# Side-chain swaps in a minibinder against protein-L-isoaspartate O-methyltransferase

The target was protein-L-isoaspartate O-methyltransferase from Actinomycetes, a member of a family of protein-repair enzymes. The site lay on short helices and loops near its N-terminus. Every structure and binding outcome here was predicted by computation, not measured.

Target sequence: MSHTFDTDARVRSALLDVPRTWFLPQQEQPYAAQNRPLPIGFGQTNSQPTTVAQMLTLLDPQPGDHALDVGTGSGWTAGLLSHLVGATGVVHGVERVPSLVELARTHLAAAGFTDVTVEQPEADVLGAPTRAPFDKILVSAEAPQLPDDLVDQLDEGGRMVMPVAGRMLVVERRTGGGVDVRRLGHYSFVPLTWTGRPSNS

Starting binder, 84 residues in three helices: SFRELKERLEELIEEYLVIAKRRYERAEEEGDEDVDEYFEMLMKAREGRAFLERAKSPEDLRPFIEEYLEDIEADLEWIKEQER

Modelled complex:
């Protein structure tokens, strides 16, 4: 049985309007509908669709939000964020691998997301502090612990979704400086056999 | 020809998309336990269409046929069985 039925309707619409195919190497595009990570080169992957859907649902990007995409990779999550925040919102992506920065820019431009920016951060910088604060921060790479540097880049009322030490975290910055952290279970699905091939990755 | 085959595949994927979308929207409104299955069909339809739009040669169509066609036919048959 699939476990994606808690996905927000706006997120489901974004996934349909921003196809994964647009953000994959040509040889991976036929597999875009498979619910598993797909390689994009440089030891990196385009994330599993159900994981992306759940992270975006937890993040709850709203029209007009200022959003940061950390670990932009192929550009897919930045495109989805841009769709969700709409024309009045702003999306900025950061990616450490220079070749992936160029790949994401190419994918985003070809898909019509010409107002999304993607940059390589300075070597010792996490996130994009010079563009902070953000309403929403999506982190597509797992960290061993919750980095204060990213939490500090959230605006009051802002939300971050990030995998930390095998757990999905939802971090909210409250008015008055408080921070709430909700720790969720591991989001690892073994895809049920649906007319396609089972995933082992 | 390549153009004729591509057009036939595009027609199939559009039919599948219309059906999958209708069943998904109904399942969502009614709280149907199969809503995730219909959403996966709709995702497959959208991804298949995106892939076909970029196909430029008969060789590009082969992976679509191998990965999507059998699944689409099975999904359409499954939907028919649900309506019996």
């Amino acid at each position: 049985m699939s476990h994606t039925f808690d996905t927000d309707a706006r997120v489901r619409s974004a996934l349909l309007d921003v196809p994964r195919t647009w953000f994959l190497p040509q040889q991976e595009q036929p597999y875009a509908a498979q619910n598993r990570p797909l390689p994009i080169g440089f030891g990196q992957t385009n994330s599993q669709p159900t994981t992306v859907a759940q992270m975006l649902t937890l993040l709850d990007p709203q029209p007009g939000d200022h959003a940061l995409d950390v670990g932009t990779g192929s550009g897919w999550t930045a495109g989805l964020l841009s769709h969700l925040v709409g024309a009045t919102g702003v999306v900025h992506g950061v990616e450490r691998v220079p070749s992936l920065v160029e790949l994401a820019r190419t994918h985003l431009a070809a898909a019509g997301f010409t107002d999304v920016t993607v940059e390589q951060p300075e070597a010792d910088v996490l996130g994009a502090p010079t563009r902070a604060p953000f309403d929403k921060i999506l982190v597509s790479a797992e960290a061993p612990q919750l980095p204060d540097d990213l939490v500090d880049q959230l605006d009051e009322g802002g939300r971050m979704v990030m995998p930390v030490a095998g757990r999905m975290l939802v971090v909210e910055r409250r008015t008055g400086g408080g921070v709430d952290v909700r720790r969720l279970g591991h989001y690892s699905f073994v895809p049920l056999t649906w007319t396609g091939r089972p995933s082992n990755s | 020809s390549f153009r004729e085959l591509k057009e036939r595949l595009e027609e199939l994927i559009e039919e599948y998309l219309v059906i999958a979308k209708r069943r998904y929207e109904r399942a969502e409104e009614e709280g149907d336990e199969d809503v995730d299955e219909y959403f996966e069909m709709l995702m497959k339809a959208r991804e298949g269409r995106a892939f076909l739009e970029r196909a430029k040669s008969p060789e590009d169509l082969r992976p679509f046929i191998e990965e999507y066609l059998e699944d689409i036919e099975a999904d359409l048959e499954w939907i028919k069985e649900q309506e019996r």

The binder's helix 2 lay along the target from R12 and L16, past P19 and T21, to P30 and A33. Helix 1 met target R12, and helix 3 met the loop at target P30, Y31 and Q34. Each candidate was made from, and compared with, the best design so far, called the reference.

## 1. D36→M + E47→N + F51→Y

Grafting D36→M + E47→N + F51→Y onto the starting binder improved its predicted grip. All the swaps were in helix 2. Position 36 traded target S2 for packing on R12. The shorter, neutral N47 packed less widely than glutamate, but kept the hydrogen bonds to target R20 and T21 and added one from its own backbone to T21. Y51 sat on target Q29 and P30, as phenylalanine had. No swap could be credited alone, and the set became the reference.

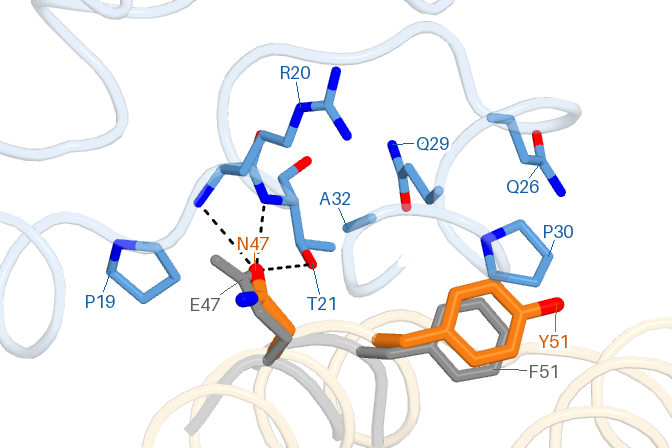
E47→N and F51→Y near target R20, T21, Q29 and P30, with old side chains gray, new ones orange and target residues blue. Throughout, dashed lines are the polar contacts of just the one model drawn; some don't hold up in repeat predictions, and the text doesn't count them.

## 2. M43→Y

Against the target, M43→Y made for a better predicted binder. Methionine in helix 2 had packed on target L15 and L16, whereas tyrosine kept L15 and reached A33 and P49. Neighbouring binder residues K44, R46 and N47 also gained packing. The broad ring probably filled this nonpolar patch more fully, and the swap was carried forward.

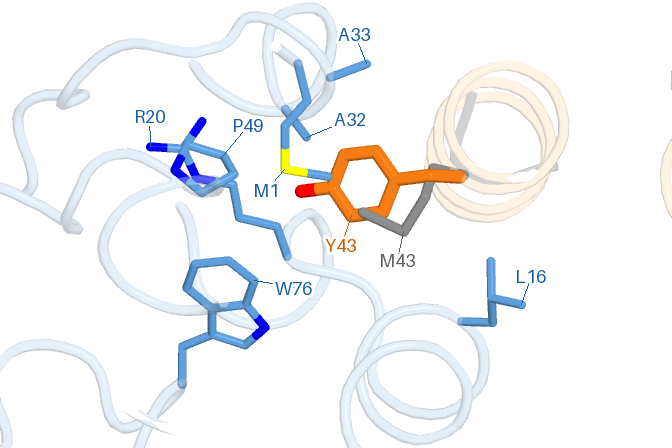
M43→Y among target L16, A33, P49 and W76.

## 3. E67→V

With E67→V, the binder's modelled hold was about the same. In helix 3, valine lost glutamate's hydrogen bond to target Q34, kept Y31 and added P30. Binder F39 and E40 also reached target W194. New contacts may have offset the lost bond. The reference kept E67.

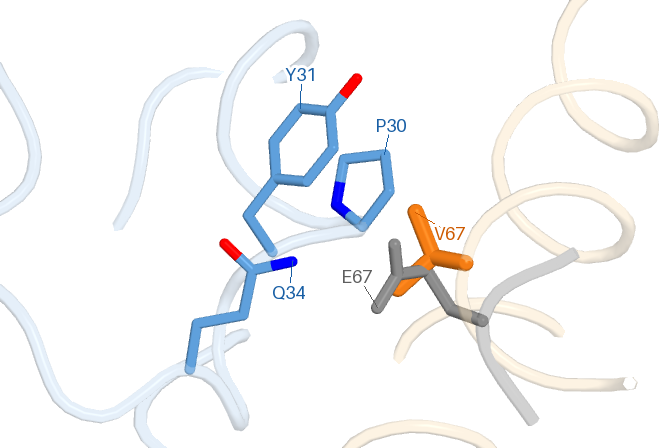
E67→V beside target P30, Y31 and Q34.

## 4. W78→E

Grafting W78→E onto the reference improved its computed grip. Neither side chain at this helix 3 position touched the target steadily. Binder Y68 regained packing on target P30 and Y43 lost A33, which hardly explained the gain. Glutamate may simply have suited the binder's own helix better. The swap joined the reference.

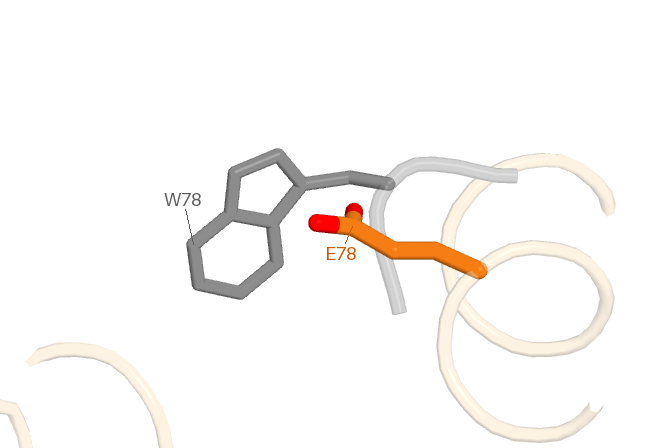
W78→E, with no target residue close enough to draw.

## 5. E67→V

Against the target, E67→V on the updated reference made for a worse predicted binder. Valine again lost the hydrogen bond to target Q34, but now touched only Y31, and the W194 contacts did not appear. Binder Y43 regained target A33, yet the lost bond seemed less well compensated than in candidate 3. The swap was dropped.

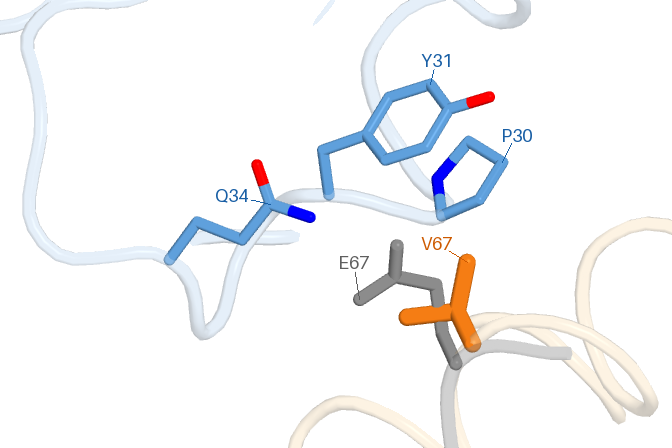
E67→V near target P30, Y31 and Q34.

## 6. K21→R + K44→L + E67→V

With K21→R + K44→L + E67→V, the predicted hold loosened. Position 21 in helix 1 stayed clear of the target, and L44 packed on target A33 just as lysine had. V67 touched target P30 and Y31 but could not bond to Q34. Binder M36, F39 and E40, which touched target F5 in the reference, all lost it. Either loss could have mattered, and nothing was kept.

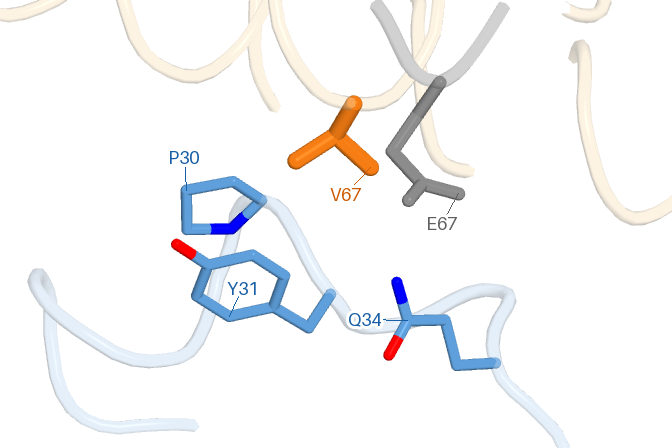
E67→V with target P30, Y31 and Q34.

## 7. E28→Y + A50→R + Y51→F

Grafting E28→Y + A50→R + Y51→F onto the reference greatly loosened its predicted grip, and the binder could not be placed reliably. Tyrosine could not replace E28's salt bridge to target R12, and arginine may have crowded target P19 and T21, where alanine had fitted. F51 was a less likely cause, having been present at the start. All were discarded.

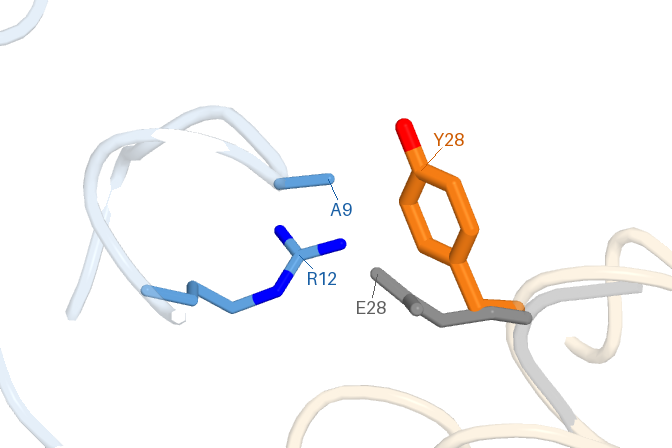
E28→Y near target A9 and R12, with the variant laid onto the earlier design's pose.

## 8. F39→I + R54→F + Y68→M

Against the target, F39→I + R54→F + Y68→M made for a far worse predicted binder. F39 had spanned target F5, R12, L15 and L16, but the smaller isoleucine reached only R12. Position 54 left target W22 and merely grazed Q29. M68, lacking a hydroxyl, lost the hydrogen bond to the target's P30 backbone and hardly touched that residue. Contacts thinned at both ends of the site, so no single swap took the blame. The reference stood.

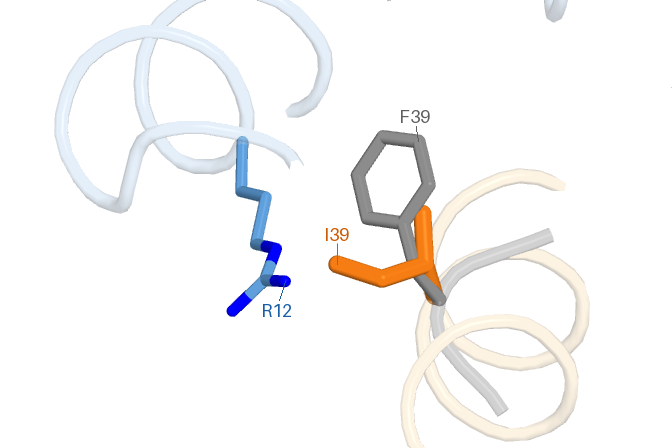
F39→I at target R12, with the old binder laid onto the new pose.

## 9. P58→F

With P58→F, the computed hold was essentially unchanged. Neither residue at this helix 3 position made lasting contact with the target, so the added ring apparently had nothing to bind. Proline stayed.

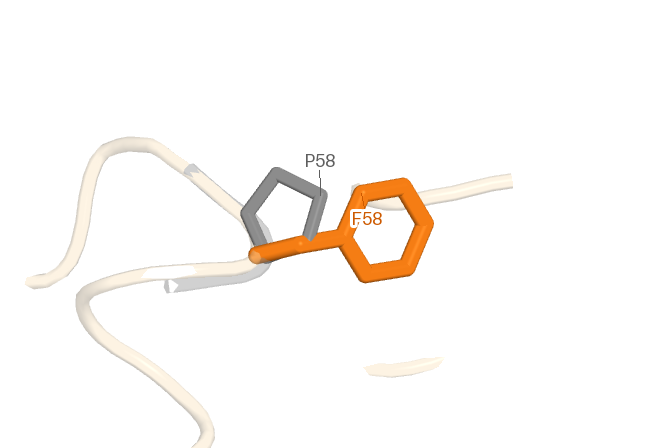
P58→F, with no target residue near enough to show.

## 10. P63→T

Grafting P63→T onto the reference loosened its modelled grip. Both residues packed on target P30 from helix 3, while binder R46 left target P19 and formed a salt bridge with D17. The contacts gave no clear cause, though proline's rigid, nonpolar ring may have suited P30 better. The swap was set aside.

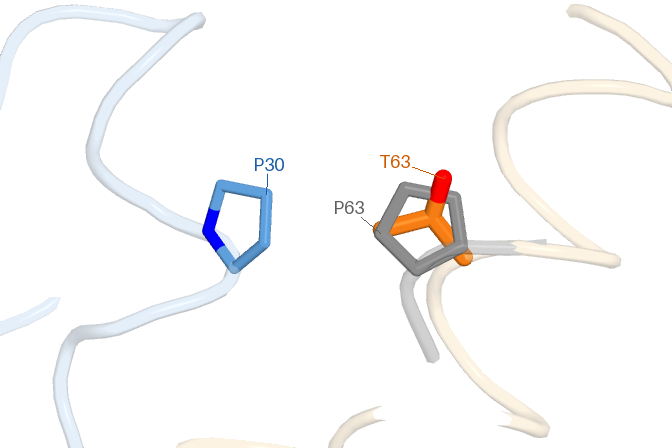
P63→T against target P30.

## 11. V35→F

Against the target, V35→F left the binder about as good in the prediction. Valine in helix 2 had made no steady contact, and phenylalanine only brushed target D6 and R12. Binder M36 gained target D6 while F39 lost L15. This charged rim seemed to offer the ring little, and V35 was retained.

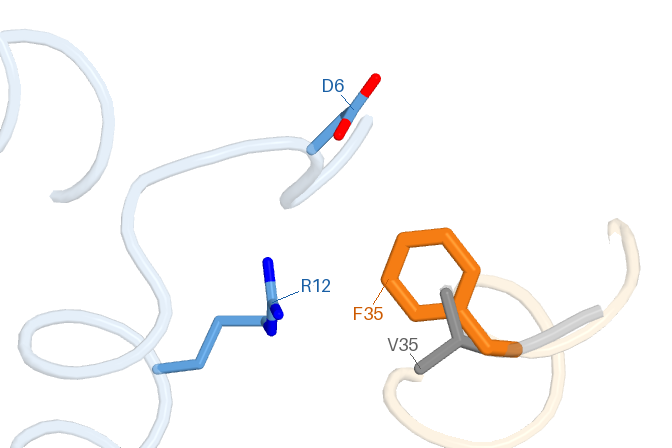
V35→F near target D6 and R12.

## 12. Y43→F

With Y43→F, the expected hold stayed about level. Phenylalanine kept the tyrosine's packing on target F5, L15 and P49 and added A33. This suggested that the gain in candidate 2 came from the ring and not the hydroxyl. The reference kept Y43.

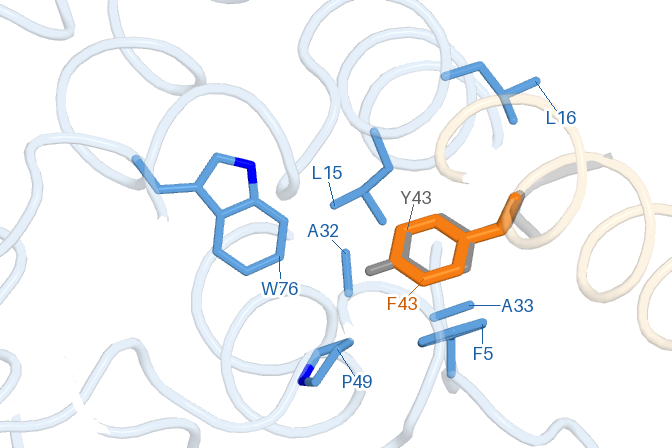
Y43→F among target F5, L15, A33 and P49.

## 13. A50→N

Grafting A50→N onto the reference weakened its predicted grip. Alanine had packed on target P19 and T21, but asparagine touched only P19, which binder R46 and N47 both lost. New polar contacts, from binder R46 to target D17 and from R54 to the T21 backbone, did not make up the difference. The larger, polar side chain probably disturbed a close fit and was not kept.

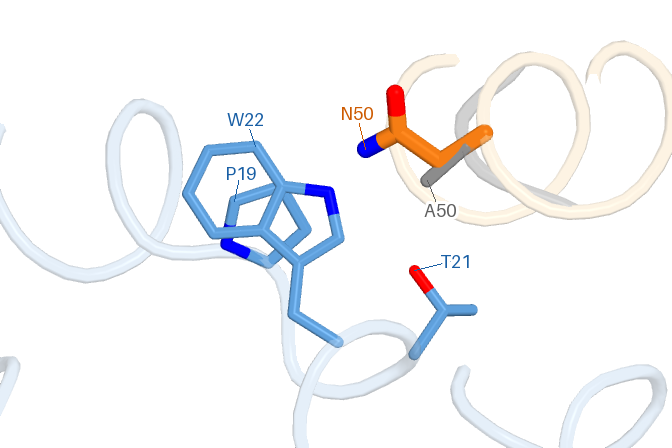
A50→N beside target P19, T21 and W22.

## 14. L42→A + R46→Y + A50→L

Against the target, L42→A + R46→Y + A50→L made for a far worse modelled binder. Shortening position 42 nearly removed its packing on target L16. Y46 still covered target L16 and P19 but lost arginine's hydrogen bond to the L16 backbone. L50 kept alanine's partners, yet binder N47 lost P19 and its own backbone bond to target T21. That fitted crowding at position 50, without isolating it. The reference was unchanged.

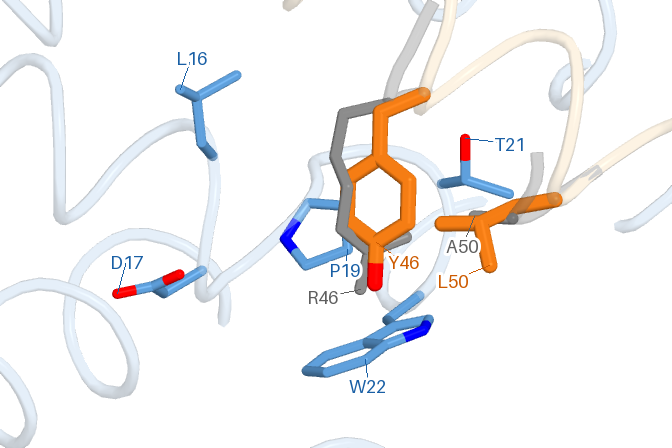
R46→Y and A50→L near target L16, D17, P19 and T21.

## 15. E40→Y + Y51→V + E67→W

With E40→Y + Y51→V + E67→W, the predicted hold loosened greatly. Position 40 switched from target F5 to W194, and the small V51 kept target P30 but lost Q29. W67 stayed on target Y31 without the Q34 hydrogen bond. Binder Y43 also lost target F5, and R46 and N47 lost P19, suggesting that helix 2 had shifted. No swap was retained.

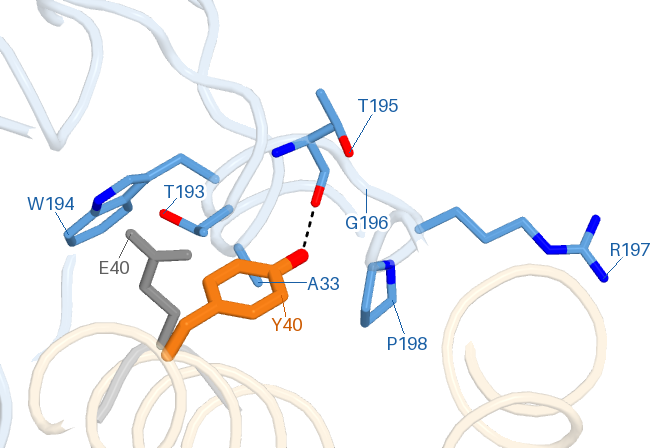
E40→Y near target A33, W194 and T195, with the old binder laid onto the new pose.

## 16. Y24→W + Y51→T + E67→Q

Grafting Y24→W + Y51→T + E67→Q onto the reference loosened its computed grip. In helix 1, position 24 gave up its hydrogen bond and packing with target R12 and touched L16 instead. T51 kept only target Q29, and Q67 left target Y31 and Q34 for P30. New hydrogen bonds from binder E53 to target W22 and from D60 to Q26 apparently did not compensate. The set was rejected.

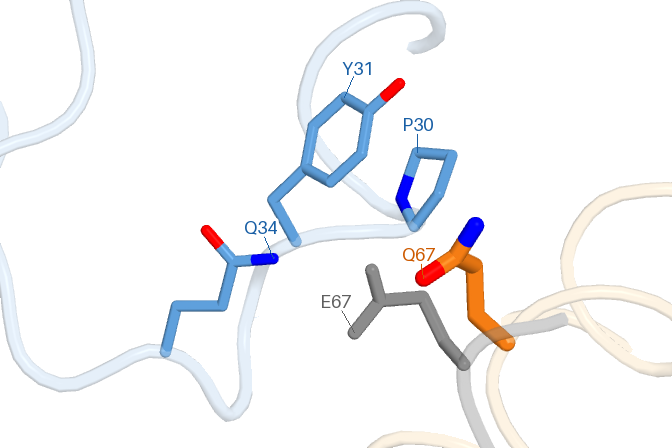
E67→Q beside target P30, Y31 and Q34.

## The final design

The best design was candidate 4, carrying D36→M + M43→Y + E47→N + F51→Y + W78→E. It was predicted to bind far better than the starting binder, with a confidently modelled interface.

Final sequence: SFRELKERLEELIEEYLVIAKRRYERAEEEGDEDVMEYFEMLYKARNGRAYLERAKSPEDLRPFIEEYLEDIEADLEEIKEQER

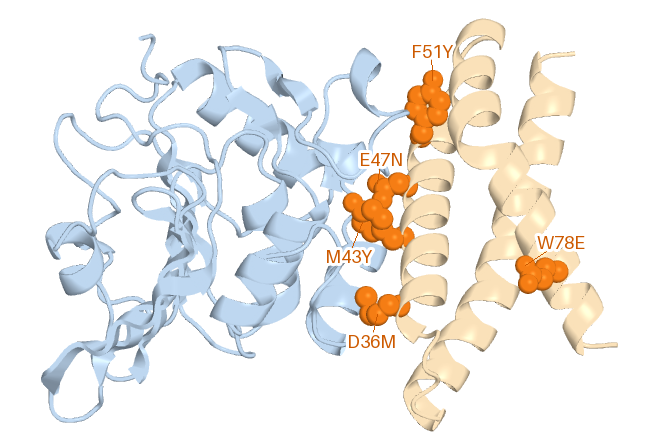
The final complex, with the target pale blue, the binder pale orange and side chains that differ from the start as orange spheres.

## What this target wants

The predictions favored an interface carried by helix 2. The clearest preference was for an aromatic ring at binder position 43, tyrosine or phenylalanine, against target F5, L15 and P49. Binder M36, F39 and L42 supplied nonpolar cover around target F5, R12 and L16. Further along, R46 and N47 hydrogen-bonded to the target's backbone, a small alanine suited position 50 over target P19 and T21, and Y51 covered target Q29 and P30.

At the flanks, the favored design held target R12 with Y24 and the acidic E28, W22 with R54, P30 with P63 and Y68, and Q34 with E67. Away from the interface, glutamate was preferred to tryptophan at binder position 78.

The predictions argued against enlarging binder position 50, replacing P63 with threonine, or giving up E67's hydrogen bond, and extra rings at 35 or 58 brought no gain. Shrinking 39, 42 or 51, or removing the polar bonds of 24, 28, 46 or 68, also looked unfavorable, although those changes were tested only in combination.